User: Which surface of the target, a dATP/dGTP diphosphohydrolase MazZ domain-containing protein, does this nanobody cover?

Target: MKQEFYDLAKKIADWHTVTFKDADKAGQLLKLDEEFDEWRAETADPEKQITELADCFIVAAALWFRFEAAIGMFTCKAIVKHCADADGELYDAIQKKMTINFNRSWKKQANGSYHH

Starting nanobody: QVQLQESGGGLVQPGGSLRLSCAASGDLSDKAIVGWYRQAPGHQRELVAVKPTSSITEYTESVKGRFTISRDNARKMVYLQMNSLKPEDTAVYYCNAQEVYRRYGKAEAYDYWGQGTQVTVSS

Modelled complex:
């Protein structure tokens, strides 16, 4: 996996740690499952498929570096490999989403998840 | 409520191949994250291969190009094809599945493990 994705995943996890202080591994796994559901439901639009995988990467990055789960690392690497020659589009999609996320206010829901 | 049972381990010479099978009983979700772990004597259990989705897989570096994880949801089976086996691959191999459900408004994660199958690669 290219160094830029490694560095991005680390930054995502730092943001996640500061933003969602009460988050836990089970909640993050539920979020990953939900984001993969959105990806599986996607039409044949390649741009939208990459956008959904960017959401999956963001969730998996926190599993990797914040919750120290090997499955998070393997999932991030697998997503980048799946995109192959379109990994530049994946990187851009992740960066766009993280720019939005850095500027949001987040509120904790009763189920332990956060929303804006 | 989900039980996993591995089979297909054994003794094989270096360069040989084995196919491990993992049968899931009960209602394992098609969306469950499946994987294979291994544990050599005196070592911690390590992740070997993971399949988060039907088309997304990843492997630990030492097995890339030699091992292939696959899944048959209709038969509730998970497989690990192991080619070009090396003595360093000697370990007990465990099938794993992870499910996450929302219960009483909270996320709950469940890990399911098989009992393991021994793979021995010996010259």
């Amino acid at each position: 996996m290219k160094q830029e994705f490694y560095d991005l995943a680390k930054k995502i996890a730092d943001w996640h740690t500061v933003t969602f202080k009460d988050a836990d591994k089970a909640g993050q796994l539920l979020k990953l499952d939900e984001e993969f559901d959105e990806w599986r439901a996607e039409t044949a639009d390649p741009e939208k498929q990459i956008t959904e995988l960017a959401d999956c990467f963001i969730v998996a990055a926190a599993l990797w570096f914040r919750f120290e789960a090997a499955i998070g690392m393997f999932t991030c690497k697998a997503i980048v490999k799946h995109c192959a020659d379109a990994d530049g589009e994946l990187y851009d999609a992740i960066q766009k989403k993280m720019t939005i996320n850095f500027n949001r206010s987040w509120k904790k829901q009763a189920n332990g998840s956060y929303h804006h | 409520q989900v039980q996993l049972q591995e089979s297909g381990g054994g003794l094989v010479q270096p360069g040989g191949s084995l196919r491990l099978s993992c049968a899931a009983s009960g209602d394992l979700s098609d969306k469950a994250i499946v994987g294979w772990y291994r544990q050599a004597p005196g070592h911690q259990r390590e992740l070997v291969a993971v399949k988060p989705t039907s088309s997304i897989t990843e492997y630990t570096e030492s097995v890339k190009g030699r091992f292939t994880i696959s899944r048959d949801n209709a038969r509730k089976m998970v497989y690990l094809q192991m080619n070009s086996l090396k003595p360093e691959d000697t370990a007990v191999y465990y099938c794993n599945a992870q499910e996450v459900y929302r219960r009483y408004g909270k996320a709950e994660a469940y890990d399911y493990w098989g009992q393991g199958t021994q793979v021995t690669v010996s010259s």

Expert: It covers two helical stretches, Ala26 to Arg40 and Ala70 to His82, where hydrophobic side chains such as Leu30, Phe36, Trp39 and Phe74 lie among charged ones. All structures and binding outcomes here are computed predictions, not measurements. Numbering is sequential along each chain, with no antibody scheme. Each variant is compared with the parent sequence, the best design up to that point.

User: What happens with Lys31 to Asp, Glu58 to Phe and Ala109 to Phe in the nanobody?

Expert: Predicted affinity decreases, so the parent stays. In the parent, Lys31 forms salt bridges with target Asp33 and Asp37, Glu58 pairs with target Lys81, and Ala109 rests on target Ala26. The replacements remove both charge pairings and add bulk, but the variant has no reliable pose and no single cause can be assigned.

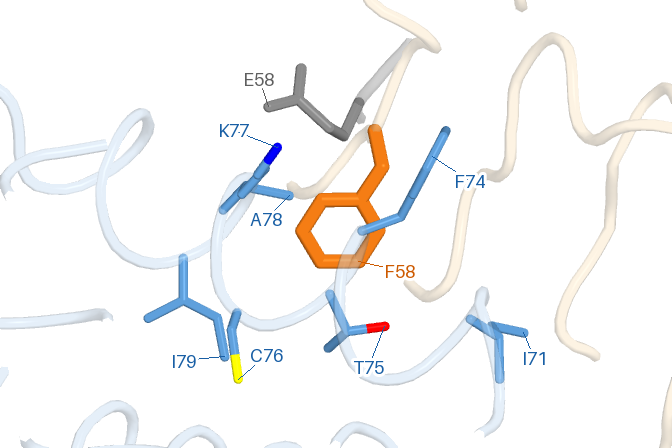
Glu58 to Phe, overlaid on the parent's pose near target Phe74, Lys77 and Ala78, with the old side chain gray, the new one orange and target residues blue. Here and below, any dashes link polar atoms that lie close in one sampled model; only those that persist from model to model count as bonds in the text.

User: And Ser55 to Thr with Val100 to Ile?

Expert: This pair is predicted to weaken binding and is dropped. Ser55 in CDR2 only grazes target Trp39 and His82, while Val100 in CDR3 sits against target Leu29 and Leu30. Each replacement adds just one carbon, and without a dependable pose the loss is unexplained.

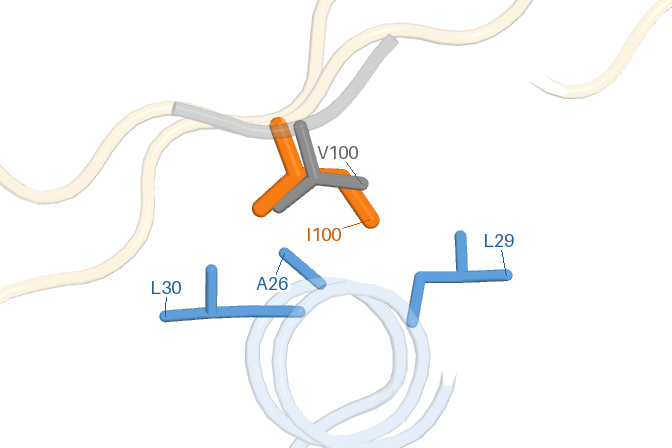
Val100 to Ile beside target Ala26, Leu29 and Leu30.

User: What about Ile33 to Thr, Pro52 to Ala and Ala107 to Lys?

Expert: Predicted affinity decreases, leaving the parent unchanged. The original residues make nonpolar contacts: Ile33 with target Ile71, Pro52 with Phe36, and Ala107 with Ala26 and Leu30. Smaller or more polar replacements may suit those surfaces less, though the variant's placement is too uncertain to tell.

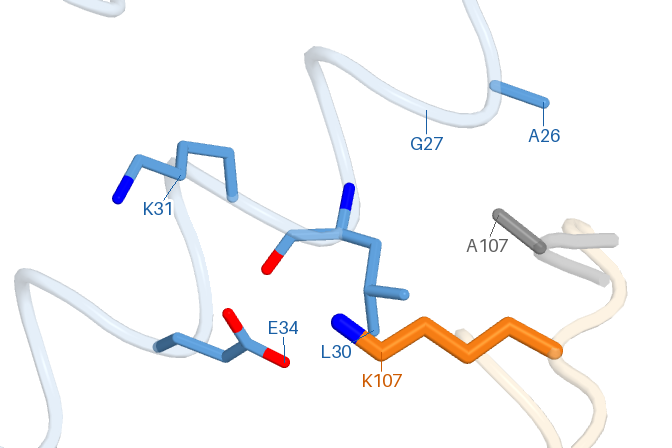
Ala107 to Lys, overlaid on the parent's pose near target Ala26, Leu30 and Lys31.

User: How does Thr57 to Glu fare?

Expert: It is predicted to strengthen binding and becomes the parent sequence. This CDR2 position keeps its backbone hydrogen bond to target Lys81, and nanobody Val100 gains contact with target Asp33. No new salt bridge appears, so the contacts do not clearly explain the gain.

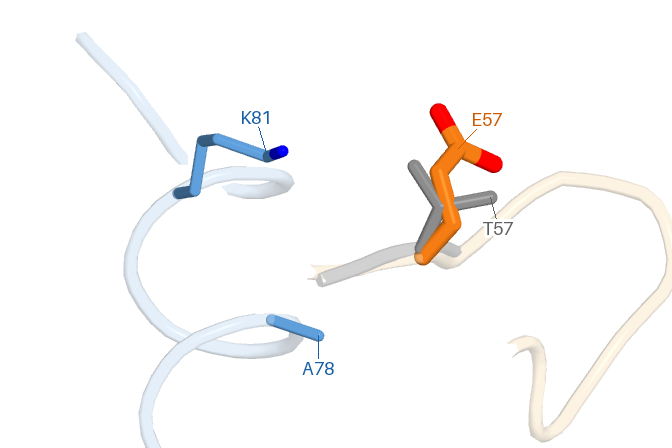
Thr57 to Glu near target Ala78 and Lys81.

User: What do Tyr59 to Lys, Gln98 to Arg and Glu108 to Pro do?

Expert: Predicted affinity decreases sharply, and the variant is discarded. All three original residues only brush the target, Tyr59 near its Lys81 and Gln98 near its Leu29 and Ile71. Added positive charge or a proline constraining CDR3 could be responsible, but there is no trustworthy pose to check.

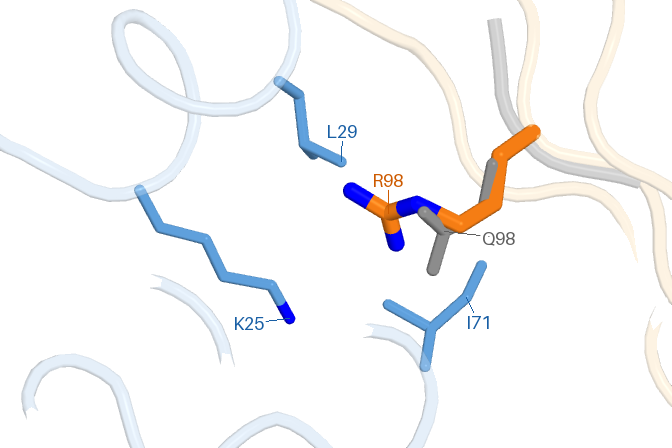
Gln98 to Arg, overlaid on the parent's pose near target Lys25, Leu29 and Ile71.

User: What about Lys31 to Thr alone?

Expert: It is predicted to weaken binding greatly, so Lys31 stays in CDR1. Short, neutral threonine cannot reproduce the salt bridges to target Asp33 and Asp37. The variant's pose is uncertain, but the result suggests those bridges outweigh any repulsion between the lysine and target Arg40.

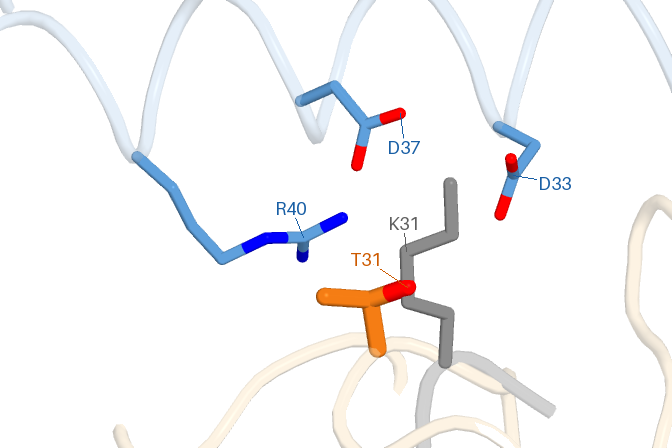
Lys31 to Thr near target Asp33, Asp37 and Arg40.

User: And Ser55 to Gly?

Expert: Predicted affinity decreases, and the parent is kept. The glycine backbone hydrogen-bonds to target Arg40, and nanobody Ser54 picks up target Phe36 and Asp37. However, nanobody Pro52 and Thr53 lose Phe36, and Pro52 also loses target Thr75. A more flexible CDR2 may be trading useful packing for less valuable contacts.

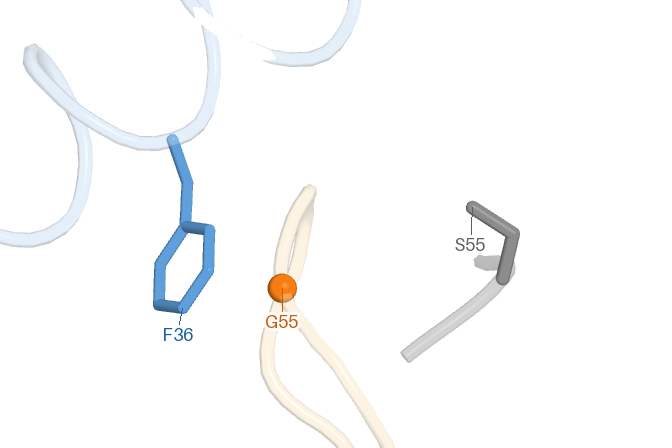
Ser55 to Gly near target Phe36, with the parent overlaid on the variant's pose.

User: What comes of Tyr59 to Leu with Ala109 to Glu?

Expert: Predicted affinity increases substantially, and both enter the parent sequence. Glu109 in CDR3 keeps alanine's contact with target Ala26, reaches Leu29 and forms a salt bridge with Lys25. Leu59 only skims target Phe74, and nanobody Val100 loses target Asp33. The new charge pair is a plausible contributor, but neither replacement is tested alone.

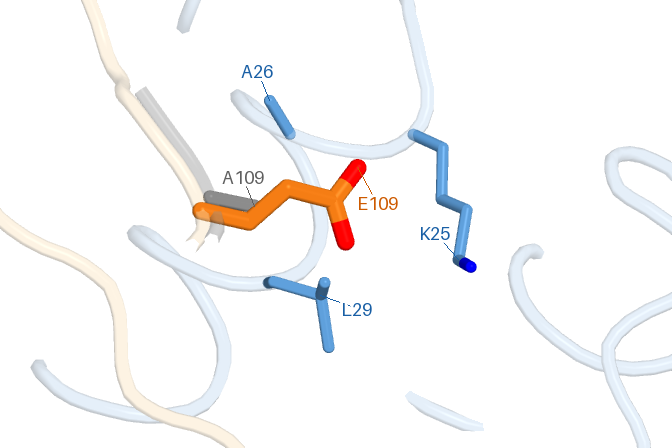
Ala109 to Glu beside target Lys25, Ala26 and Leu29.

User: How about Gln98 to Ile?

Expert: This replacement is predicted to strengthen binding and is carried forward. Glutamine lightly touches target Lys25, Leu29 and Ile71, and isoleucine lightly touches the latter two. A nonpolar side chain may suit those neighbors better, although such faint contacts explain little.

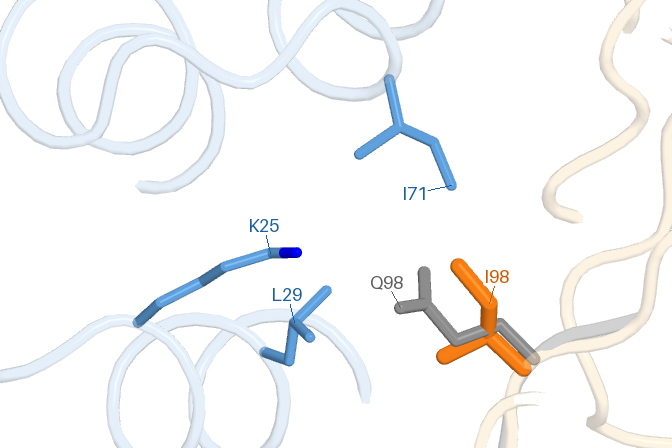
Gln98 to Ile near target Lys25, Leu29 and Ile71.

User: What does Glu108 to Lys do?

Expert: Predicted affinity is essentially unchanged, so Glu108 remains. Neither side chain makes a lasting contact with the target, which probably explains why reversing the charge matters so little. Nanobody Arg102 gains contact with target Asn111, without evident benefit.

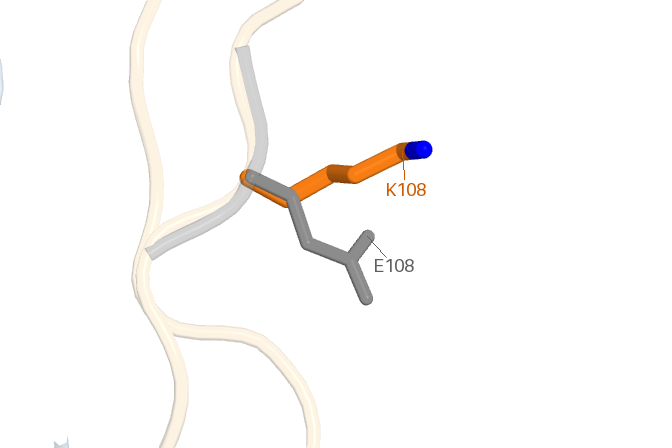
Glu108 to Lys, with no target residue close enough to be drawn.

User: And Ser55 to Ile, Ile56 to Leu and Glu109 to Thr together?

Expert: Predicted affinity increases, making this the parent sequence. Ile55 lies against target Trp39, which serine only grazed. Leu56 keeps isoleucine's contacts with target Trp39, Ala78 and His82 and adds Phe36 and Ile79. Thr109 rests on target Ala26, giving up Leu29 and the Lys25 salt bridge. Fuller hydrophobic packing by CDR2 may drive the gain, though the three effects cannot be separated.

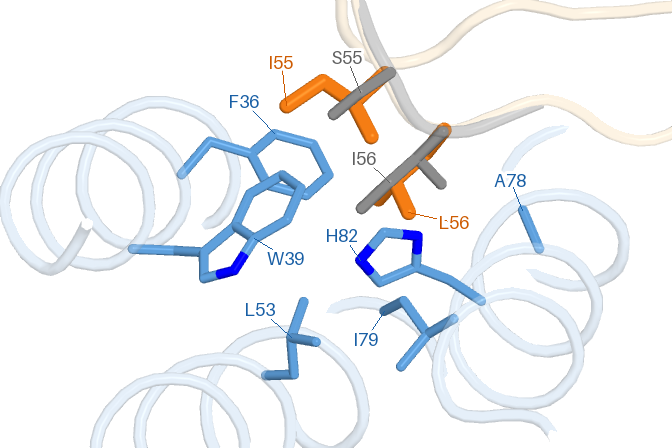
Ile56 to Leu and Ser55 to Ile near target Phe36, Trp39, Ala78, Ile79 and His82.

User: What happens with Glu57 to Arg?

Expert: Predicted affinity stays about the same, and Glu57 is retained. The hydrogen bond to target Lys81 comes from the backbone and survives the charge reversal. This argues against negative charge as the reason glutamate improves on threonine here.

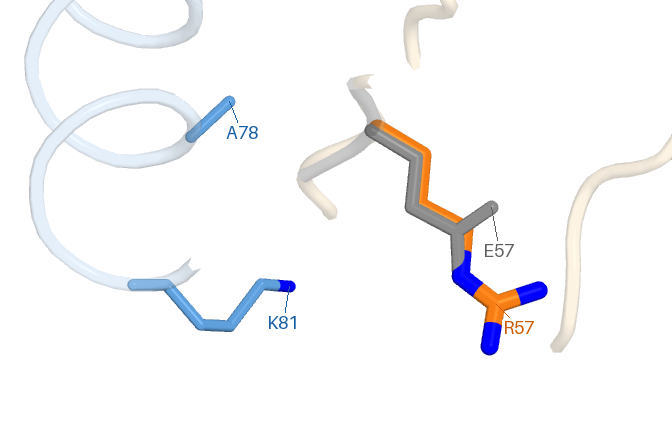
Glu57 to Arg near target Ala78 and Lys81.

User: What about Lys31 to Asp, Leu56 to Ile and Val100 to Ile?

Expert: The combination is predicted to weaken binding markedly and is set aside. Asp31 pairs with target Arg40, but loses both of lysine's salt bridges and puts negative charge beside target Asp37. Ile56 no longer reaches target Phe36 or Ile79, and Ile100 keeps target Leu29 and Leu30 but loses Asp33. The charge reversal is a likely contributor, given the result with Thr31, but all three may matter.

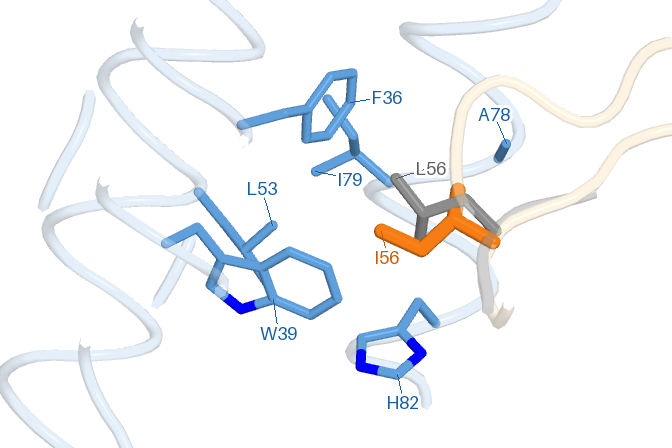
Leu56 to Ile among target Phe36, Trp39, Ala78, Ile79 and His82.

User: How do Leu59 to Phe and Ala107 to Gly compare with the parent?

Expert: Predicted affinity holds roughly level, so neither is adopted. Position 59 still only skims target Phe74, while Gly107 loses target Ala26 and merely brushes Leu30. Nanobody Arg102 shifts its salt bridge from target Glu34 to Asp33, which Lys31 releases, and nanobody Val50 gains target Ile71. These changes may offset one another.

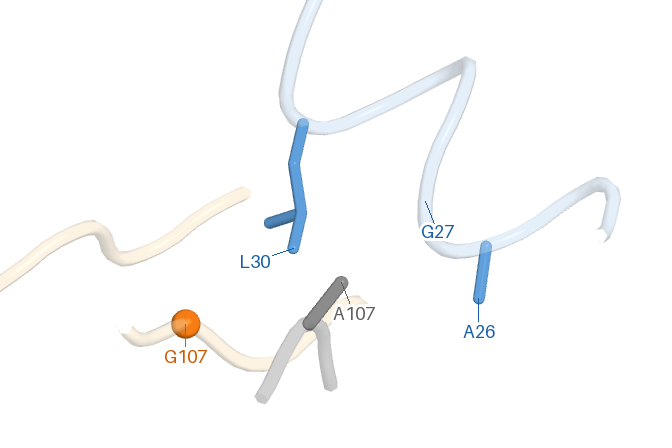
Ala107 to Gly near target Ala26, Gly27 and Leu30.

User: And Leu56 to Gln?

Expert: Predicted affinity decreases steeply, so the parent stands. Leucine nestles among target Phe36, Trp39, Ala78, Ile79 and His82, whereas glutamine has only glancing contact with Ala78, Lys81 and His82. Nanobody Ile55 takes up some of the vacated surface, but Pro52, Thr53 and Val100 each lose a contact. A polar amide appears ill suited to this largely hydrophobic pocket.

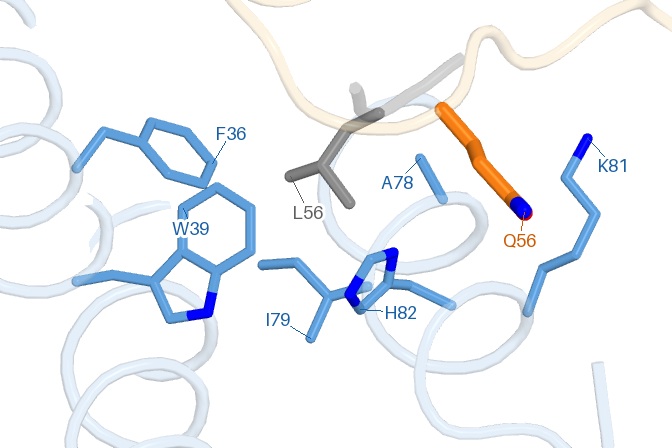
Leu56 to Gln near target Phe36, Trp39, Ala78, Ile79, Lys81 and His82.

User: What do Pro52 to Ile and Val100 to Phe give?

Expert: Together they are predicted to weaken binding considerably, and neither is kept. Ile52 still meets target Phe36 and Thr75, and Phe100 still meets target Leu29, Leu30 and Asp33. Nanobody Ile55 gains target His82, while Ala107 loses target Ala26. These small shifts do not account for the drop, though altered loop shape or crowding might.

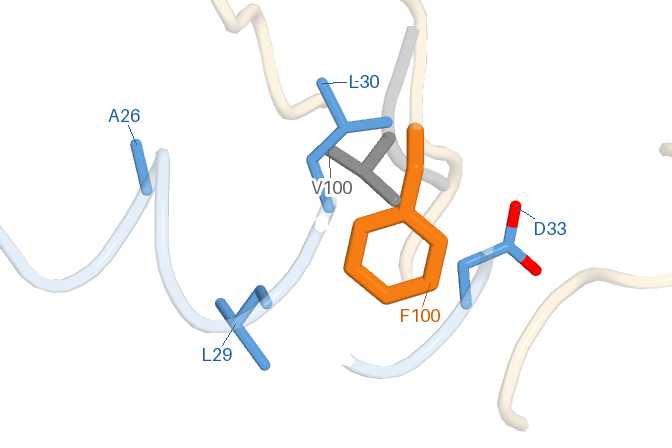
Val100 to Phe beside target Ala26, Leu29, Leu30 and Asp33.

User: How does Leu56 to Ser fare?

Expert: Predicted affinity decreases by a wide margin, and Leu56 stays. Serine swaps leucine's packing for a hydrogen bond to target His82. Nanobody Thr53 bonds to target Arg40 but leaves Phe36 and Trp39, and Pro52 leaves target Thr75. As with glutamine, a polar group seems unable to stand in for a hydrophobic side chain filling the pocket.

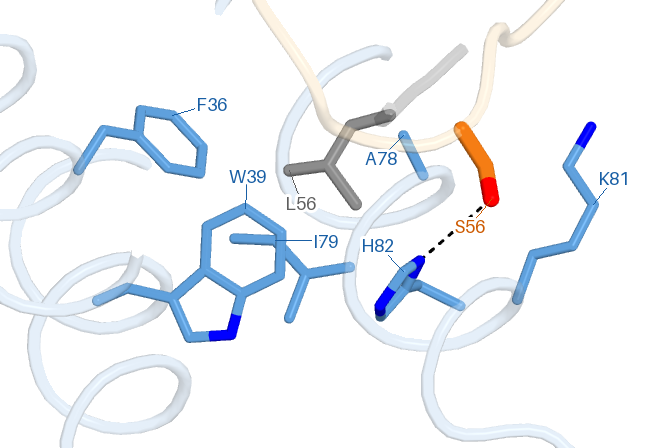
Leu56 to Ser near target Phe36, Trp39, Ala78, Ile79, Lys81 and His82.

User: Which design is best overall?

Expert: The current parent, whose predicted affinity is far above the starting nanobody's and whose interface is modelled with confidence. Its net replacements are Ser55 to Ile, Ile56 to Leu, Thr57 to Glu, Tyr59 to Leu, Gln98 to Ile and Ala109 to Thr.

Final nanobody: QVQLQESGGGLVQPGGSLRLSCAASGDLSDKAIVGWYRQAPGHQRELVAVKPTSILEELTESVKGRFTISRDNARKMVYLQMNSLKPEDTAVYYCNAIEVYRRYGKAETYDYWGQGTQVTVSS

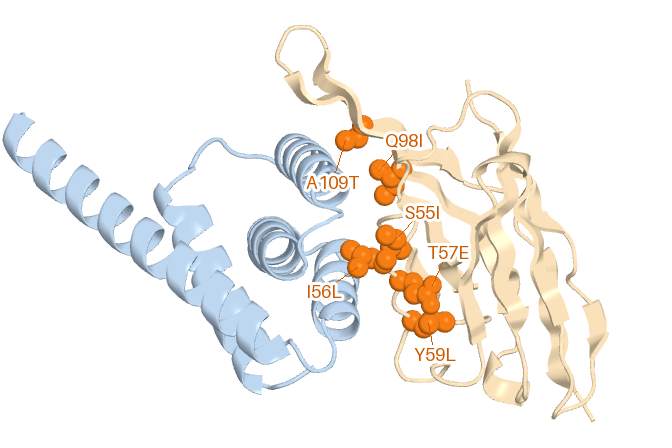
The whole final complex, with the target pale blue, the nanobody pale orange and side chains that differ from the start as orange spheres.

User: What does this target want from a binder?

Expert: The predictions most clearly favor two features: lysine at nanobody position 31, facing target Asp33 and Asp37, and a hydrophobic side chain at 56, with leucine reaching most of the pocket around target Phe36, Trp39 and Ile79. They also favor isoleucine over glutamine at 98, and the best design has Ile55 against target Trp39.

The rest of the modelled interface rests on residues never replaced alone. Nanobody Ile33, Leu47, Val50 and Thr60 cover the patch around target Ile71 and Phe74, while Pro52 and Thr53 meet Phe36. Compact nanobody residues at 100, 107 and 109 cover target Ala26, Leu29 and Leu30. Nanobody Glu58 and Arg102 pair with target Lys81 and Glu34, respectively. Either charge is tolerated at nanobody positions 57 and 108.

The predictions argue against giving up the nanobody's Lys31, placing polar residues at 56 or using glycine at 55. Enlarging Val100 or replacing Pro52 also looks unfavorable, though that evidence comes only from combined replacements.